Side-chain replacements in a minibinder against a lipid kinase family protein

The target was a diacylglycerol/lipid kinase family protein from Flavobacteriaceae, possibly a single domain of it.

Target sequence: MDISWFLIVNPTAGNGKFDEKWKKIQAHLKNQKISYSFALTAHSKHEVTLAQQAINKGFTHIISVGGDGTLHHVINGIMTQNFIPTSKITVGVIPLGTGNDWIKTYGIS

Starting binder sequence: SINMKKDSVAPSGEVKDDKIKIELEAKDEDGNDVLAVIEDGKVSYTNLITGETKSFTLEEFYDQLREQGLDRQVDYIKAILN

Structure prediction before any mutation:
Amino acid sequence: MDISWFLIVNPTAGNGKFDEKWKKIQAHLKNQKISYSFALTAHSKHEVTLAQQAINKGFTHIISVGGDGTLHHVINGIMTQNFIPTSKITVGVIPLGTGNDWIKTYGIS
Amino acid sequence: SINMKKDSVAPSGEVKDDKIKIELEAKDEDGNDVLAVIEDGKVSYTNLITGETKSFTLEEFYDQLREQGLDRQVDYIKAILN
Repeated sequence: MDISWFLIVNPTAGNGKFDEKWKKIQAHLKNQKISYSFALTAHSKHEVTLAQQAINKGFTHIISVGGDGTLHHVINGIMTQNFIPTSKITVGVIPLGTGNDWIKTYGIS
Repeated sequence: SINMKKDSVAPSGEVKDDKIKIELEAKDEDGNDVLAVIEDGKVSYTNLITGETKSFTLEEFYDQLREQGLDRQVDYIKAILN
């Protein structure tokens, strides 16, 4: 069964280099043959809402794309939602600017 | 045309089989909820109440966003489609 990823993307974390950094991320996901959905944040703490909406839609693999603040708010959204037990949710991290070690995943319990 | 407020523009979408689909929720000039969908190099706006759809080119869409001061959103959409 294929796992579909949901990327929560903070485009401002790239310090004006979002186009360059996003292109590398898309290339890595394509090379791994990963289908994904995504949403870009529009304001501070938007990640909280986006994470909860993604979980409500049935996504169990939530990927933070940005910096430390992005991940913080994604985790907050996961920890404050009531749709499913957090033990069923995997969190991934893609720091903007990294090309070789581009994802690290965690189980939430 | 369509009136896209800053607080209503948070592009989302999916990438599947090397095809990209982008969605944006917005309001038209009459305040009706619309869904703007970018797929296959075209933009369609669907009124979420009536189901009526209008089509625009990407260039027409970008021009509309720029007229509303959403140049940064144009840059993000271009980065996604690149």

All structures and changes in binding described here were computed predictions, and none was measured.

The first trial combined Gly13Ile and Ala79Arg, and the predicted hold on the target became far looser. Gly13, in the binder's first strand, had formed a backbone hydrogen bond with target Phe38, while Ala79, in its second helix, had rested against target Phe18 and Asp19. The variant could not be placed reliably. Either larger side chain may have crowded the interface, and the starting design remained the incumbent.

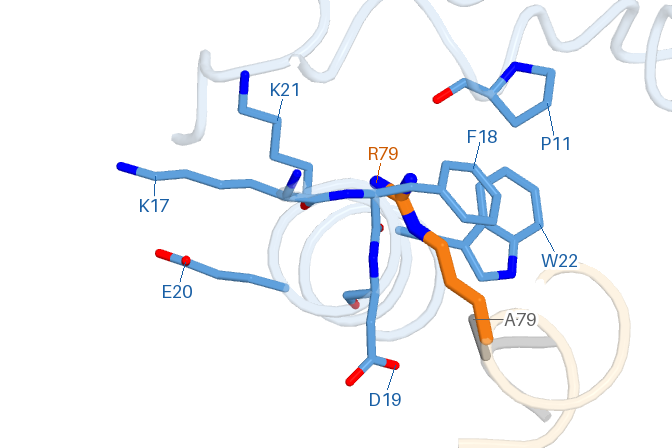
Ala79Arg overlaid on the earlier pose near target Phe18, Asp19 and Trp22, with the old side chain gray, the new one orange and target residues blue. Each close-up shows one of several predicted models, with close polar atoms joined by dashes; the text goes by what most predictions agree on, which may be fewer bonds.

Judged against the incumbent, Lys16Arg with Asp18Ser conferred greatly diminished predicted binding. Arg16, in the first strand, met target Ser35 more fully than lysine had, but loop residue 18 lost its contact with target Lys30, and the binder shifted. Removing a negative charge near that lysine may have contributed.

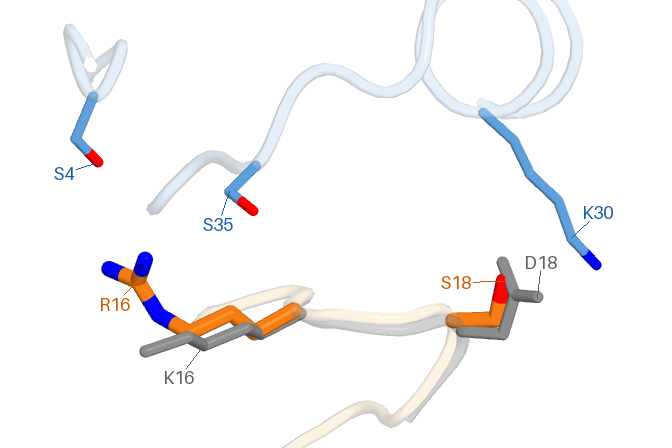
Lys16Arg and Asp18Ser with target Ser4, Lys30 and Ser35.

In the variant with Glu25Thr and Asp75Ser, predicted recognition of the target was better. Position 25, in the second strand, had no lasting target contact before or after. Ser75, in the second helix, grazed target Asp19, which the aspartate had not, and binder Ile80 exchanged its contact with target Leu40 for one with Trp22. Relief of repulsion between the two aspartates was a plausible cause, although neither replacement was tested alone. Both were carried forward in the new incumbent.

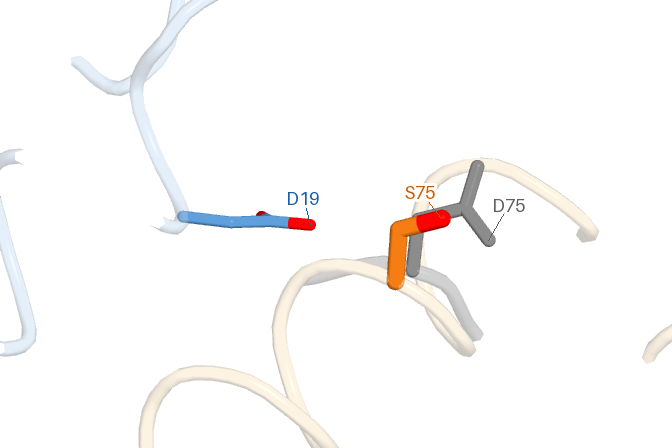
Asp75Ser with target Asp19.

Introducing Val15Pro and Ile80Leu sharply lowered the predicted affinity. Val15 had lain against target Tyr36 and hydrogen-bonded to its backbone. Ile80, in the second helix, had touched target Trp22 and Phe38 and bonded to Gln26 through its own backbone. No dependable complex emerged. Proline lacks an amide hydrogen and may have disrupted the strand pairing, or leucine's different branching may have fitted poorly.

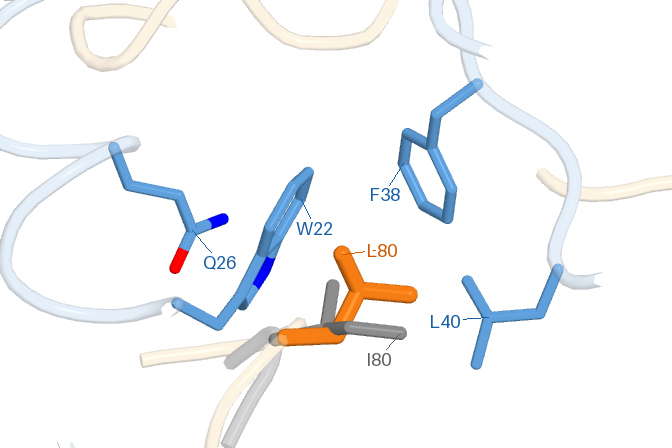
Ile80Leu overlaid on the earlier pose, with target Trp22, Gln26, Phe38 and Leu40.

Carrying Ile20Leu and Ala79Lys, the binder was predicted to be far weaker than the incumbent. Ile20, in the second strand, had only brushed target Gln26, and the variant's position on the target was uncertain. A long cation at 79 might have been expected to suit target Asp19, so the result hinted that space there mattered more than charge.

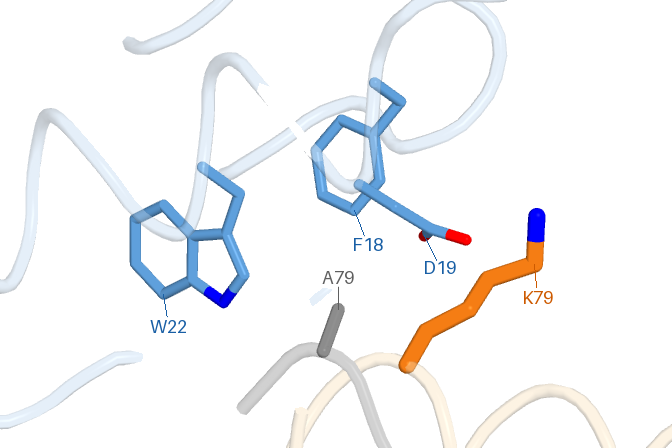
Ala79Lys with target Phe18, Asp19 and Trp22.

The next trial paired Pro11Trp with Ala79Arg, and the modelled hold was much looser. Binder Pro11, in the first strand, had touched target Leu40 and shared a backbone hydrogen bond with it. The variant found no reliable binding position. Because Ala79Arg had already appeared in a weakened design, the tryptophan could not be judged separately.

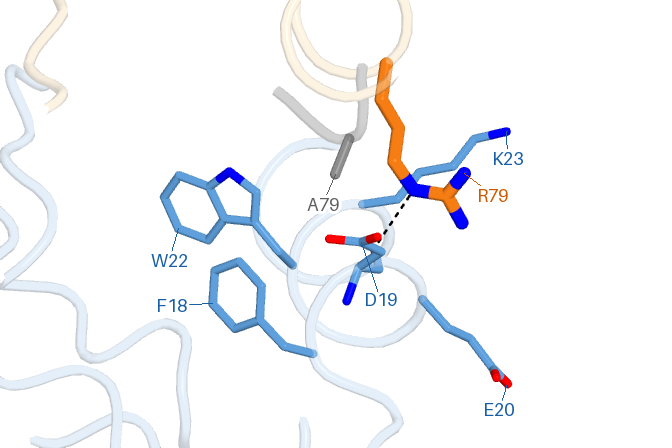
Ala79Arg with target Phe18, Asp19, Trp22 and Lys23.

Relative to the incumbent, Gly13Ser with Glu14Gln conferred much poorer predicted binding. The original residues had bonded to the backbone of target Phe38 and lain against target Ser37, respectively. Although both replacements were modest, the variant's placement was unresolved. Even serine may have been too large at 13, though the lost charge at 14 could also have mattered.

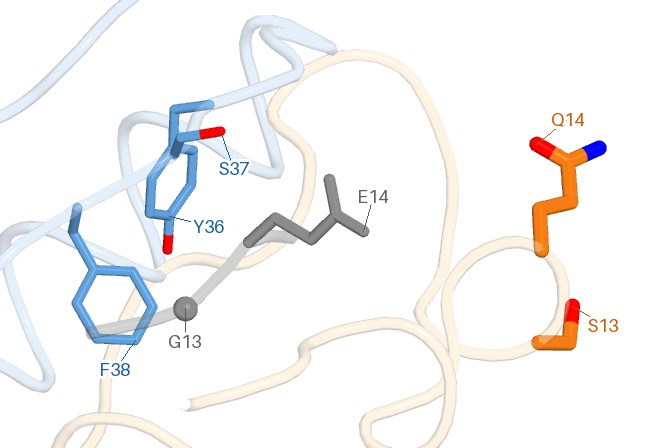
Gly13Ser and Glu14Gln overlaid on the earlier pose, with target Tyr36, Ser37 and Phe38.

In the variant with Arg72Lys and Ile80Glu, predicted recognition was far poorer. Arg72, in the second helix, had made no persistent target contact, whereas Ile80 had sat against the rings of target Trp22 and Phe38. No trustworthy complex was obtained, possibly because a carboxylate is costly to bury against aromatic side chains.

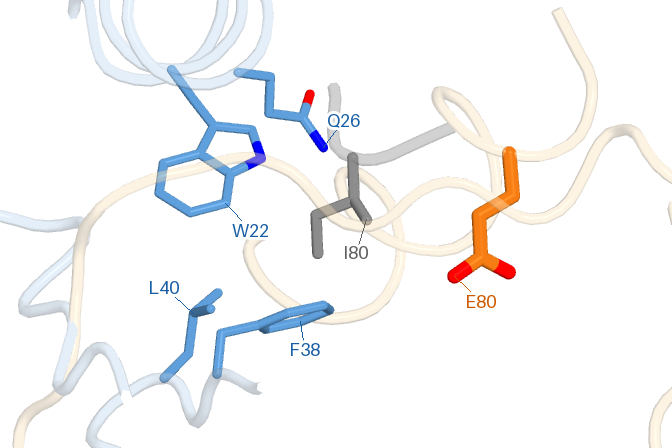
Ile80Glu overlaid on the earlier pose, with target Trp22, Gln26, Phe38 and Leu40.

Introducing Gly13Leu and Glu14Lys greatly reduced the computed affinity. The replacements added bulk opposite target Phe38 and reversed the charge beside target Ser37, and the binder could no longer be located with confidence. Isoleucine, serine and leucine at 13 had now all accompanied large losses, which suggested a need for glycine, although each had come with another replacement.

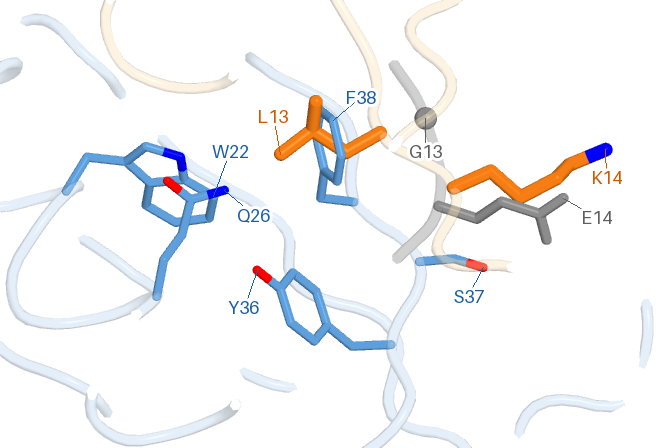
Gly13Leu and Glu14Lys overlaid on the earlier pose, with target Trp22, Tyr36, Ser37 and Phe38.

With Val9Phe and Glu14Phe, the binder was expected to be much weaker than the incumbent. Val9, in the loop before the first strand, had lightly touched target Ala42, and Glu14 had met target Ser37. The variant had no dependable placement. Either ring may have fitted poorly beside these small residues.

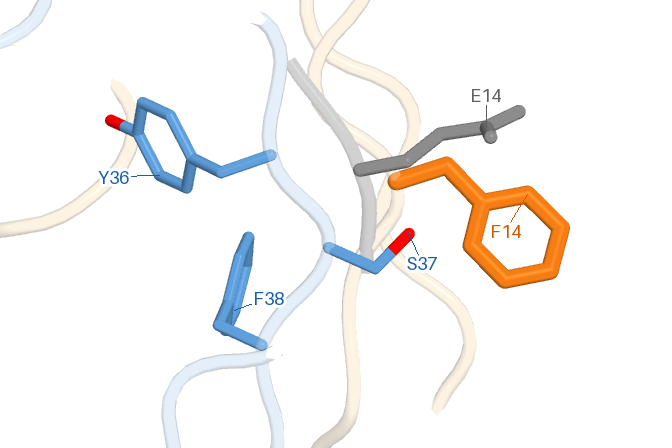
Glu14Phe overlaid on the earlier pose, with target Tyr36, Ser37 and Phe38.

Lys16Arg was then combined with Arg72Ala, and the predicted hold loosened greatly. Lys16 had only skimmed target Ser35, and Arg72 had lacked a regular partner on the target, yet no reliable complex formed in the prediction. The contacts did not explain this loss.

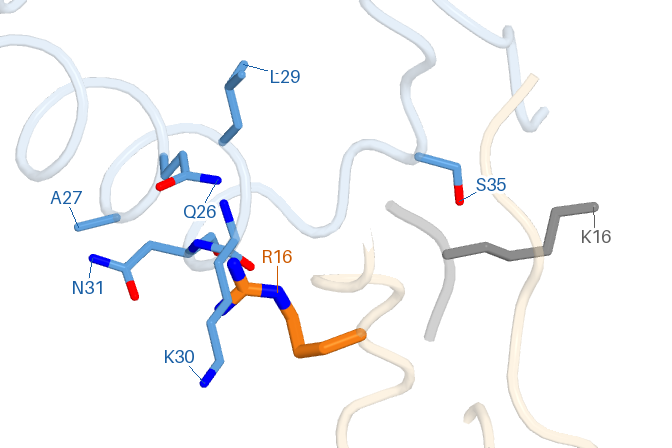
Lys16Arg overlaid on the earlier pose, with target Lys30, Asn31 and Ser35.

Judged against the incumbent, Glu14Asp with Ser75Thr conferred diminished predicted binding. The shorter Asp14 formed a hydrogen bond with target Ser37, where glutamate had simply rested against it, and Thr75 kept the faint contact with target Asp19. The new bond thus brought no net benefit, for reasons the contacts left unclear.

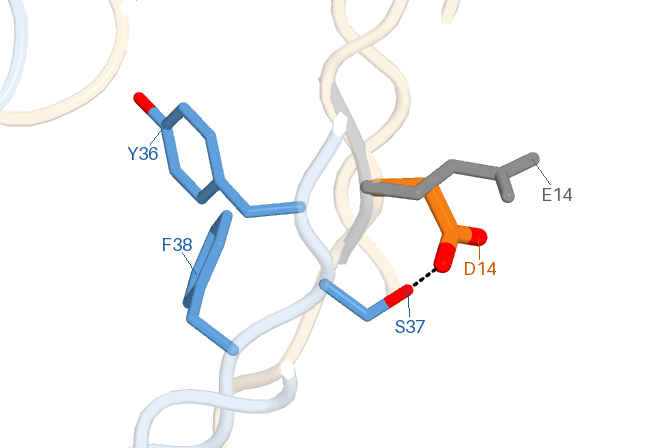
Glu14Asp with target Tyr36, Ser37 and Phe38.

In the variant with Val15Lys and Asp63Glu, modelled recognition was much poorer. Asp63, in the first helix, had made no lasting target contact, while Val15 had both bonded to and lain against target Tyr36. The variant's placement was uncertain. A long, charged side chain may have suited that aromatic neighbor less well than a compact, nonpolar one.

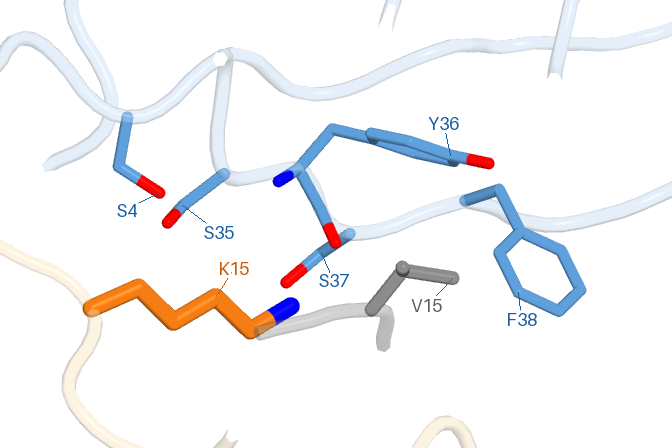
Val15Lys overlaid on the earlier pose, with target Ser35, Tyr36, Ser37 and Phe38.

Introducing Pro11Ile and Ser55Glu raised the predicted affinity. Ile11 kept both the contact and the backbone hydrogen bond with target Leu40, and position 55, in the fifth strand, still had no stable target contact. Binder Asn82 gained a contact with target Lys23, while Ile80 lost the one with target Trp22. Isoleucine favors strands and offers a nonpolar surface to leucine, which may have steadied the pairing. This variant became the incumbent.

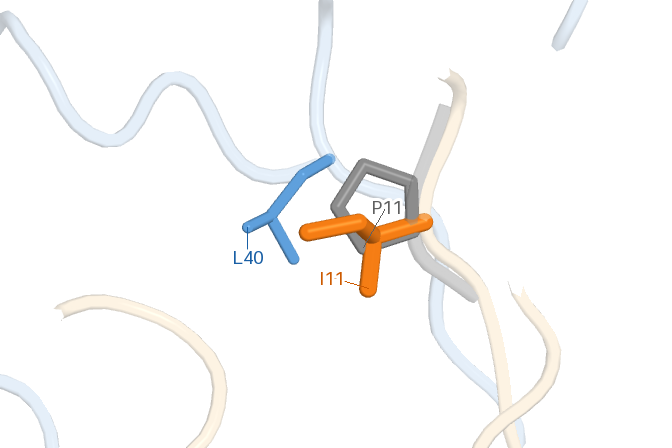
Pro11Ile with target Leu40.

Carrying Asp30Asn and Glu55Ser, the binder was predicted to be about as strong as the incumbent, which was retained. Neither loop residue 30 nor residue 55 engaged the target consistently, although Ile80 regained its contact with target Trp22. Since restoring Ser55 had no evident cost, the preceding gain probably came from Ile11, unless Asn30 was compensating.

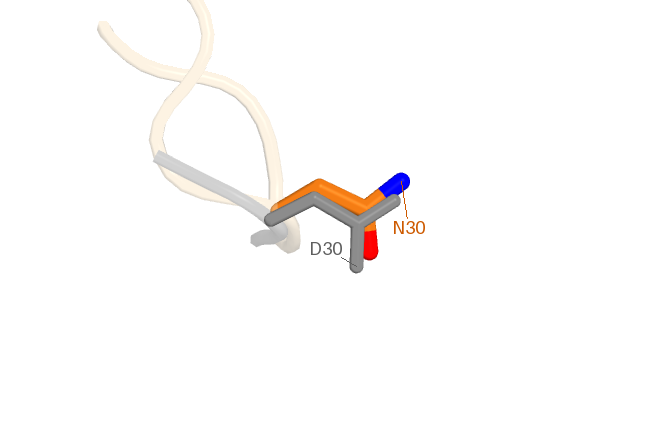
Asp30Asn, with no target residue near enough to be drawn.

Val15Ala and Lys16Arg together left the modelled hold neither clearly tighter nor looser, and the incumbent stayed. Ala15 preserved both interactions with target Tyr36. Arg16 lay against target Ser35 and hydrogen-bonded to it, while binder Asn82 lost its contact with target Lys23. Arginine was therefore tolerated here, suggesting that its earlier losses had depended on the accompanying replacements or the earlier sequences.

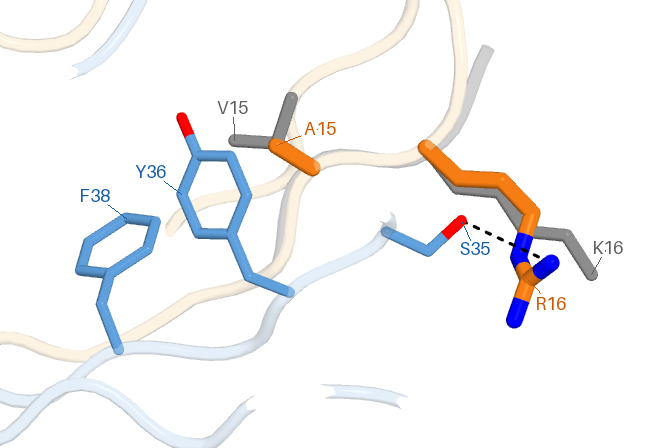
Val15Ala and Lys16Arg with target Ser35, Tyr36 and Phe38.

Compared with the incumbent, Glu14Phe with Val15Lys conferred weaker predicted binding. Phe14 still met target Ser37, and Lys15 retained the backbone bond and contact with target Tyr36, so the contacts alone did not explain the decline. Each replacement had earlier appeared in a variant with no reliable placement. Ile11 may have made the strand more tolerant, although the partner replacements also differed.

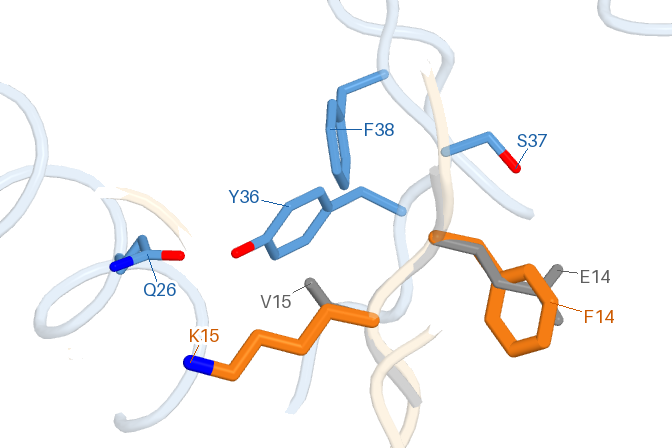
Glu14Phe and Val15Lys with target Gln26, Tyr36, Ser37 and Phe38.

The best design overall carried Pro11Ile, Glu25Thr, Ser55Glu and Asp75Ser. It had a confidently modelled interface and was predicted to bind far better than the starting design.

Final binder sequence: SINMKKDSVAISGEVKDDKIKIELTAKDEDGNDVLAVIEDGKVSYTNLITGETKEFTLEEFYDQLREQGLDRQVSYIKAILN

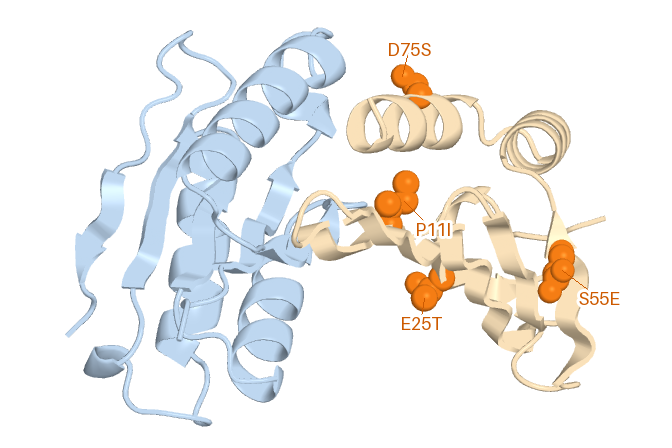
The whole final complex, with the target pale blue, the binder pale orange and side chains that differ from the start as orange spheres.

For this target, the predictions favored a binder strand paired with target residues 36 to 40, with backbone hydrogen bonds from binder positions 11, 13 and 15 to Leu40, Phe38 and Tyr36. The preferred side chains were a branched, nonpolar isoleucine at 11, glycine at 13 and a compact, nonpolar residue at 15, either valine or, alongside Arg16, alanine. Binder Ser12 lay against target Ala39, and no variant that replaced Glu14, beside target Ser37, matched its incumbent.

The binder's second helix supplied the other main surface. Tyr76, never varied, touched target Pro11, Phe18 and Leu40. The predictions favored a small Ala79 against target Phe18 and Asp19, a nonpolar Ile80 against target Phe38 with its backbone bonded to Gln26, and a small, neutral Ser75 near target Asp19. They disfavored variants with any side chain at 13, proline or lysine at 15, a long cation at 79, leucine or glutamate at 80, or a replacement of Arg72. Because every trial changed two positions, these preferences for individual residues remained inferences.